Researcher: The target is a YCII-related domain-containing protein from Actinomycetes, or possibly one domain of it: MKYLVMVQGTQADYASQRGDATAQPPLWTEEEIQAMFAHMGAINDDLSESGELVDMNGLLEPAKARLVSRGADGEVVITDGPYGETKEVMAGYWVVDCASLDRVTEIAARVTACPVPKGAPEYPVVIRPIGDGGGDV

The starting nanobody, numbered sequentially along its chain, is: QVQLQESGGGLVQPGGSLRLSCIASGRTDGIDTLGWFRQVPGKERTFVSGIYTESGSTYYVNSVKGRFTISRDRAKNTVYLQMNSLKPEDTAVYYCAARDYSKFRIYWGQGTQVTVSS

Folding the sequences together gives this model.
Amino acid sequence: MKYLVMVQGTQADYASQRGDATAQPPLWTEEEIQAMFAHMGAINDDLSESGELVDMNGLLEPAKARLVSRGADGEVVITDGPYGETKEVMAGYWVVDCASLDRVTEIAARVTACPVPKGAPEYPVVIRPIGDGGGDV
Amino acid sequence: QVQLQESGGGLVQPGGSLRLSCIASGRTDGIDTLGWFRQVPGKERTFVSGIYTESGSTYYVNSVKGRFTISRDRAKNTVYLQMNSLKPEDTAVYYCAARDYSKFRIYWGQGTQVTVSS
């Protein structure tokens, strides 16, 4: 069965990781960035080797997001960069094909163990099962 | 996937200068940082300098500030490290690095030897 595993973050988190002039503590060092990438890379390699990895991506900062909606007159309304600095949004995801929710929970627990700077905000890793789109029974 | 090729290493006297180059080719979408690391035999790779691909902002480890300058030629997909006032402790293999945010990977070049003889 397939599952979506999501990590959360904010525009402020992205700024802190890259050391922008507006970044708030804790700022990430290059060593801390490398440790995070090594941890996540190891998870990805293990899931690839086991055949459980279907897809994985880190997402660009929320400031690059675009909302598309309909206005009251039915016209298309486009809003660029709609999120405030502290709005939690999806920062990255995996799609995994696993035998059980217990197995996906083990993967998510390993994701939560990612090394971060002292005082960094922490968000739950979210697991959502993916339904069969093909109508199989 | 991005491919990195370094050049410009060599033997230089203390106080001398070298310019390292790194050509990035292949798939570069998702690369948010280009930079340089160095490694002394028997030790871990350590950060030297980086440049953010979008903003062009540069940053350095304290031991090289004022002596080393990172720069980028976007048209040539090339990052440079100008190394001035070289010291024997700068002797290392220098690696070009590209950080791929979309895959949580750091890609490495093959390295170029810099030797500062006393």

Modeller: All structures and effects on binding here are computed, so they are presumably reasonable guesses rather than measurements.

Researcher: Is F104D predicted to hurt or help binding?

Modeller: It hurts badly, leaving no reliable pose. F104, in the binder's CDR3, rests against target F37 and M40 on a helix and M56 and G58 on a strand. Aspartate probably fails because it puts a charge on this largely nonpolar patch.

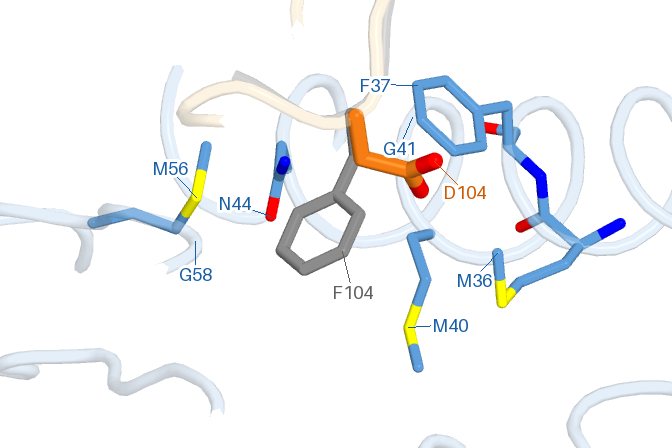
F104D on the earlier design's pose near target F37, M40, M56 and G58, with the old side chain gray, the new one orange and target residues blue. Throughout, dashed lines are the polar contacts of just the one model drawn; the text goes by what most predictions agree on, which may be fewer bonds.

Researcher: Does Y52K+Y101H strengthen predicted binding?

Modeller: No, it gets weaker, and the pose becomes uncertain. Y52, in CDR2, lies against target R18 and hydrogen-bonds to its backbone, while Y101, in CDR3, covers target G58, L59 and L60. Lysine may be repelled by the arginine, and histidine offers less nonpolar surface, but either could be responsible.

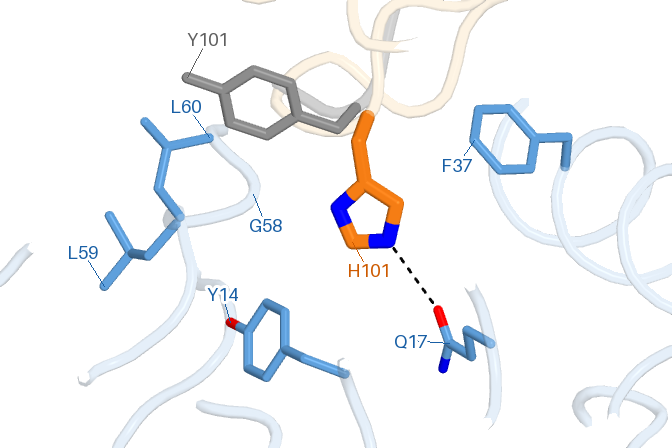
Y101H with target Y14, G58, L59 and L60.

Researcher: Does S55D+D100R sacrifice predicted binding strength?

Modeller: No, strength improves, and this becomes the running best. S55, in CDR2, has no lasting contact, whereas D55 forms a salt bridge with target R18. Binder S57 also gains a hydrogen bond to R18, though Y101 leaves target L59. Position 100, in CDR3, only grazes target F37 with either residue. The salt bridge is a plausible cause, but the mutations aren't separated.

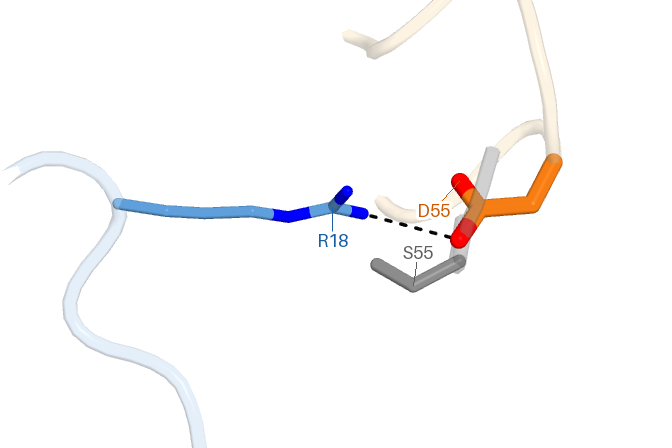
S55D with target R18.

Researcher: Is D55Q+F104V expected to reduce binding?

Modeller: Yes, sharply, and no dependable pose emerges. Neutral glutamine cannot keep the salt bridge to target R18. Valine is nonpolar, but probably too short to replace the ring against target F37, M40 and M56.

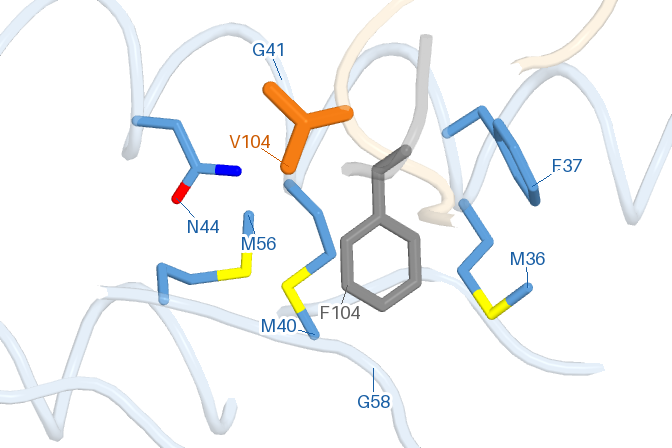
F104V on the earlier design's pose, near target F37, M40 and M56.

Researcher: In the model, does Y52N+D55S tighten or loosen the complex?

Modeller: It loosens it greatly, leaving the binder's placement unclear. Both the ring and the charge that meet target R18 are removed. The starting design finds a pose with S55, so I suspect losing Y52 matters.

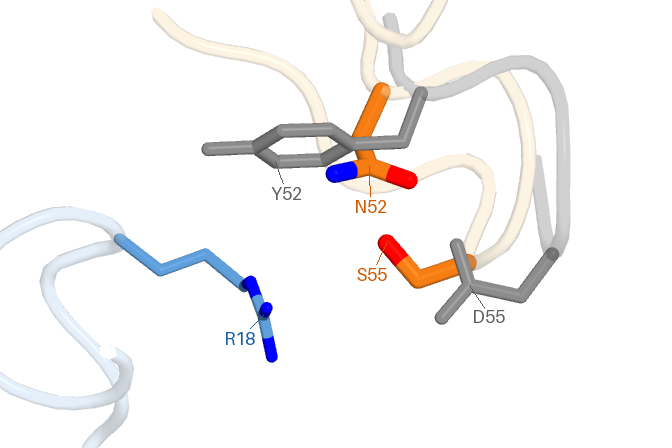
Y52N+D55S with target R18.

Researcher: Does G56S outperform the running best in predicted binding?

Modeller: No, they perform about alike, so G56 stays. Neither residue at this CDR2 position makes lasting contact with the target. Binder I106 and W108 slip off target Q34 at no apparent cost.

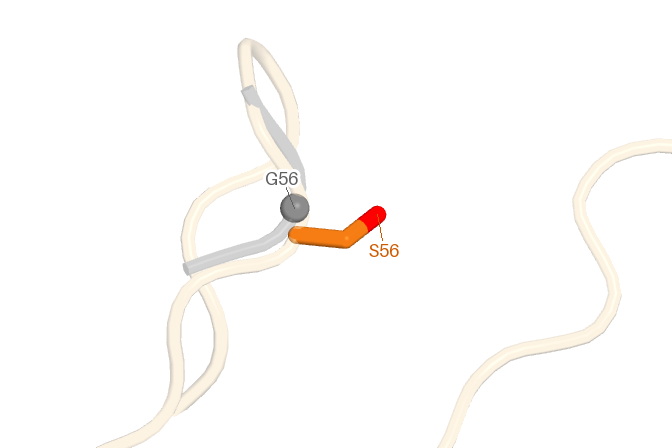
G56S, with no target residue close enough to show.

Researcher: Does D55Q+I106M hurt or help in the predictions?

Modeller: It hurts. Q55 only brushes target R18, and binder S57 loses its hydrogen bond there. In CDR3, M106 keeps isoleucine's contact with target F37 but not Q34, which binder W108 also leaves. New contacts from binder S102 to target G58 and binder F104 to target M36 apparently don't compensate. Since a pose survives with Q55 here, valine is the likelier reason D55Q+F104V has none.

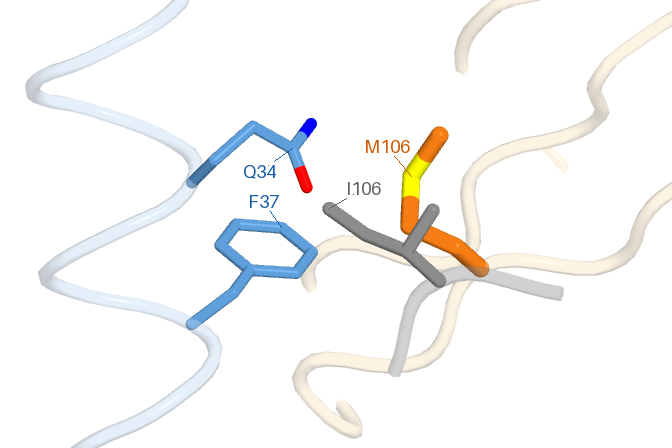
I106M with target Q34 and F37.

Researcher: Does F104W strengthen modelled binding?

Modeller: Yes, and it becomes the running best. Tryptophan keeps phenylalanine's contacts with target F37, M40 and M56, and also reaches N57, G58, G92 and W94 on the strands. The larger ring seems to fill the space between helix and sheet better, outweighing the lost contacts of binder F37 with target Q34 and binder S57 with target R18.

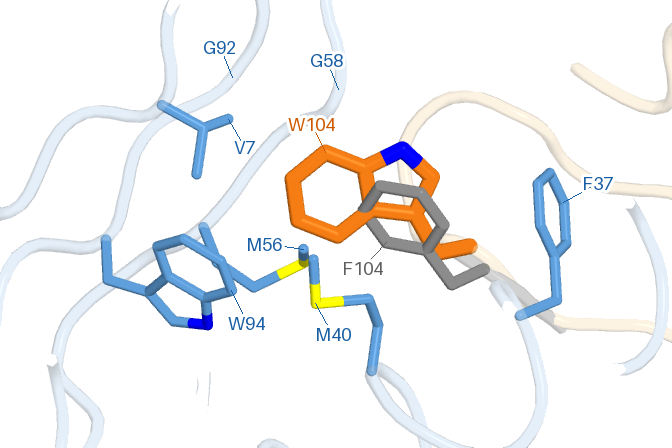
F104W with target V7, F37, M40, M56, G58, G92 and W94.

Researcher: Does Y52S+W104F sacrifice computed binding strength?

Modeller: Yes, a great deal, and the pose is no longer trustworthy. W104F alone would simply restore the previous running best, which has a pose. That suggests extra damage from Y52S, whose small side chain cannot cover target R18 as tyrosine does.

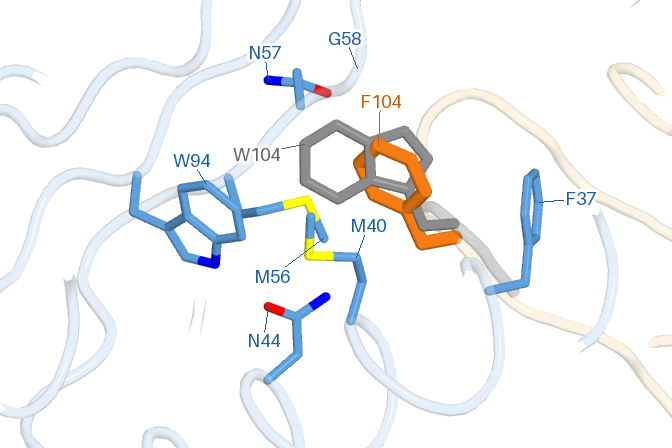
W104F with target F37, M40, M56, G58 and W94.

Researcher: Does S102D+I106S reduce predicted binding?

Modeller: No, it increases it, giving a new running best. In CDR3, D102 keeps serine's backbone-to-backbone hydrogen bond with target G58. S106 trades isoleucine's packing against target Q34 and F37 for a hydrogen bond to Q34. Binder framework F37 now meets target E30 and Q34, and Y52 bonds to the backbone of target R18. A small polar residue may let the helix sit closer, though neither mutation can take sole credit.

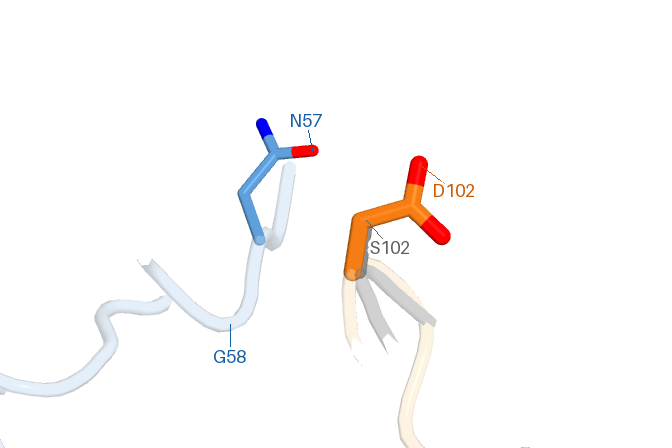
S102D with target N57 and G58.

Researcher: Does Y59D+W104F tighten or loosen the modelled complex?

Modeller: It loosens it considerably. Y59, in CDR2, leans on target E30 and hydrogen-bonds to it, whereas aspartate loses contact and may be repelled by that glutamate. F104 misses target V7, G92 and W94, which tryptophan reaches in the running best. Binder Y52 also loses its hydrogen bond to target R18.

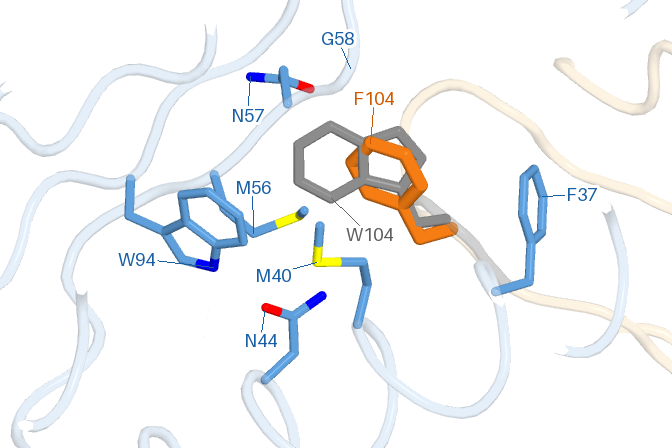
W104F with target F37, M40, M56, G58 and W94.

Researcher: Is D29E+Y52D predicted to bind better than the running best?

Modeller: No, it underperforms by far. Position 29, in CDR1, makes no lasting contact either way. D52 abandons target R18 for a salt bridge with target K64, close to the like charge of target E61. Binder D55 loses R18 too, and Y59 loses target E30. CDR2 seems to be displaced, so a new salt bridge is no guarantee of improvement.

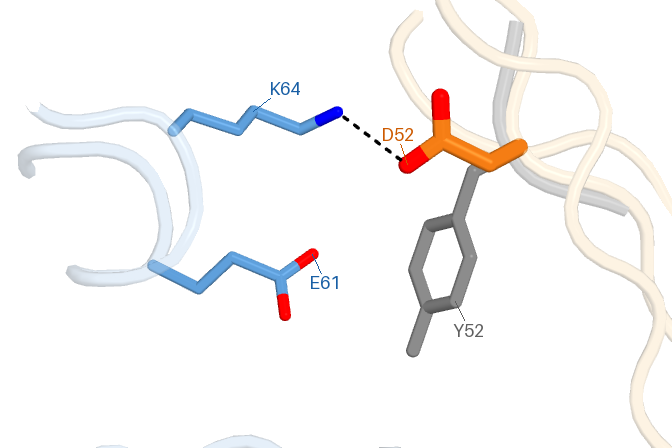
Y52D with target E61 and K64, the old binder laid onto the new pose.

Researcher: Should R100W+W104F hurt or help binding, as modelled?

Modeller: It hurts greatly. W100, like arginine, only skims target F37, while F104 gives up target V7, G58, G92 and W94. Binder Y101 gains target I33, but binder F37, F47 and Y52 lose interactions with target E30, E31 and R18, respectively. Tryptophan at 100 apparently cannot stand in for tryptophan at 104.

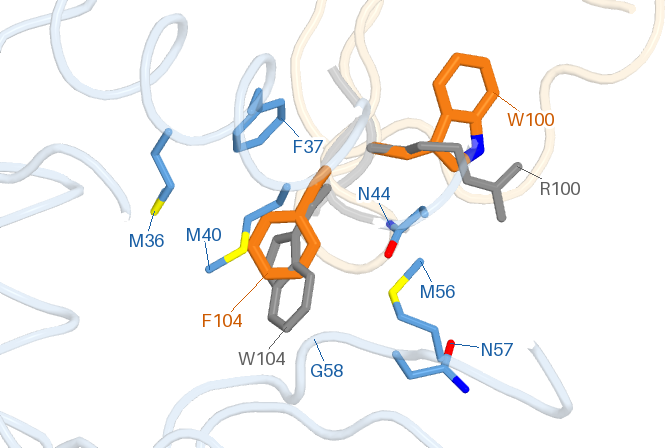
R100W+W104F with target M36, F37, M40, M56 and G58.

Researcher: Does R99G+R105K strengthen binding in the model?

Modeller: No, it gets much weaker, with no convincing pose. In CDR3, R99 forms a salt bridge with target E30 and lies along target I33 and F37, while R105 pairs with target D45. Glycine removes the side chain and may make the loop floppier. Lysine keeps the charge but has less reach, and its own effect is unresolved.

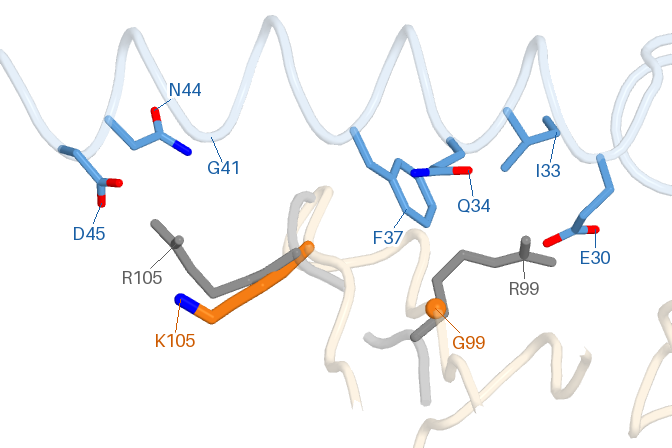
R99G+R105K with target E30, I33, F37 and D45.

Researcher: Does R105N sacrifice predicted strength?

Modeller: Yes, it does. The salt bridge to target D45 disappears, and asparagine merely brushes target F37. Binder R99 also loses target I33, and Y101 loses target G58. A long, positive side chain here probably helps hold CDR3 against the helix.

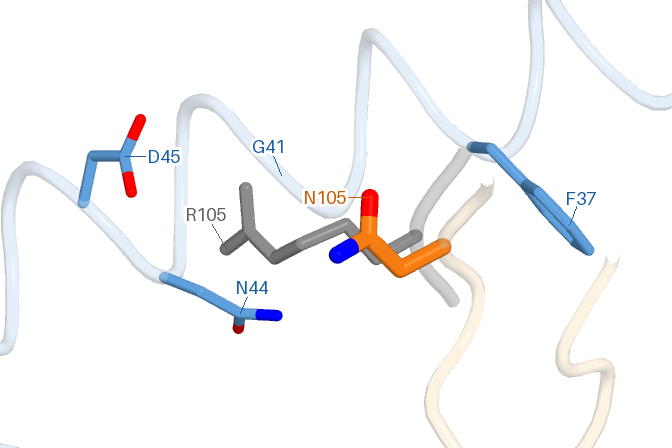
R105N with target F37, G41, N44 and D45.

Researcher: Does R100M reduce computed binding?

Modeller: Yes, severely, and the model cannot settle on a pose. The contacts don't explain this, since R100 hardly meets the target. It may support the loop's shape or supply useful overall charge, but that is conjecture.

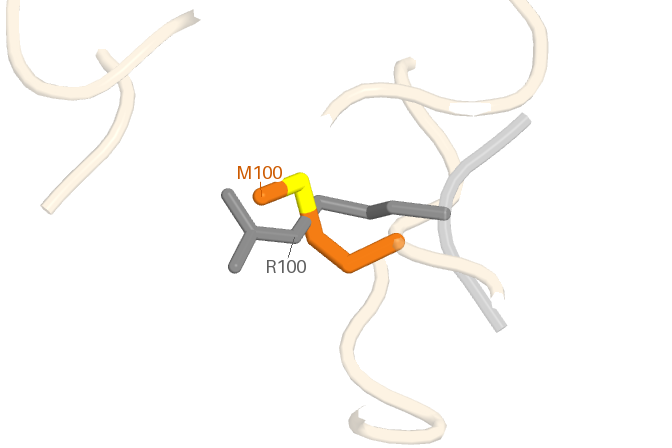
R100M, with no target residue close enough to show.

Researcher: In the model, does W104F+S106I tighten or loosen the complex?

Modeller: It loosens it substantially. F104 again falls short of target V7, G92 and W94, and I106 replaces the hydrogen bond to target Q34 with packing against Q34 and F37. Binder F37 leaves target E30, and binder E54 comes near the like-charged target E61. D102 remains, so it evidently cannot sustain the gains by itself.

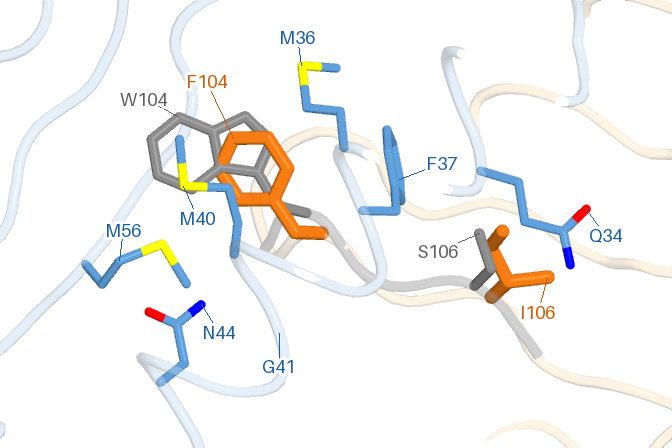
W104F+S106I with target Q34, F37, M40 and M56.

Researcher: Does Y101R+R105F outperform the running best in predicted binding?

Modeller: No, it falls far behind and has no credible pose. Y101 nestles against target Y14, F37, G58 and L59, a mostly nonpolar surface that probably suits a ring better than a charge. Phenylalanine at 105 cannot form the salt bridge with target D45. Both may contribute.

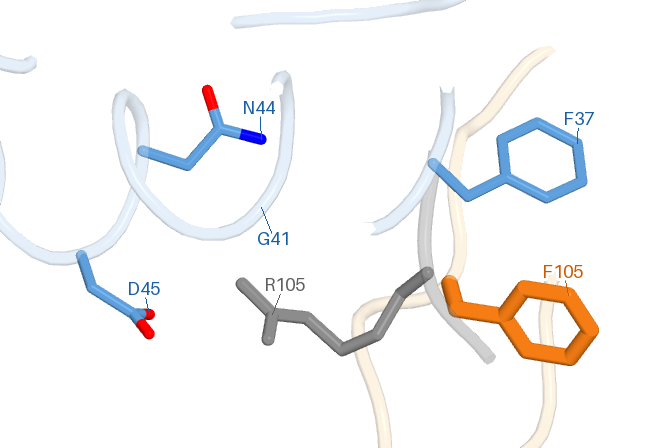
R105F with target F37, G41, N44 and D45.

Researcher: Which design is best overall?

Modeller: The one carrying S55D+D100R+S102D+F104W+I106S. It is predicted to bind far better than the start, with moderate confidence in its interface: QVQLQESGGGLVQPGGSLRLSCIASGRTDGIDTLGWFRQVPGKERTFVSGIYTEDGSTYYVNSVKGRFTISRDRAKNTVYLQMNSLKPEDTAVYYCAARRYDKWRSYWGQGTQVTVSS

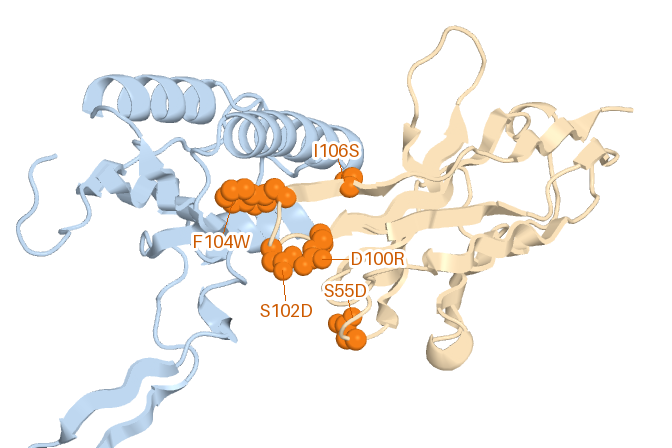
The final complex, with the target pale blue, the binder pale orange and side chains that differ from the start as orange spheres.

Researcher: What does this target want from a binder?

Modeller: The predictions favor a large aromatic residue at binder position 104, between the target's helix and sheet, with tryptophan the best of those tried. Around it, they favor Y101 on the neighboring nonpolar surface and a CDR3 that hydrogen-bonds to the target strand, through the backbone at 102 and through K103. Arginines at 99 and 105 pair with target E30 and D45, and R100 matters despite its minimal contact.

In CDR2, they favor Y52 and an acidic residue at 55 against target R18, with Y59 against target E30. A small polar residue at 106 suits target Q34, at least alongside D102. Support for these positions, and for 99 and 101, comes only from combined mutations.

The changes to avoid, by these predictions, are shrinking or charging position 104, replacing the interface tyrosines with small or charged residues, and removing the CDR3 arginines.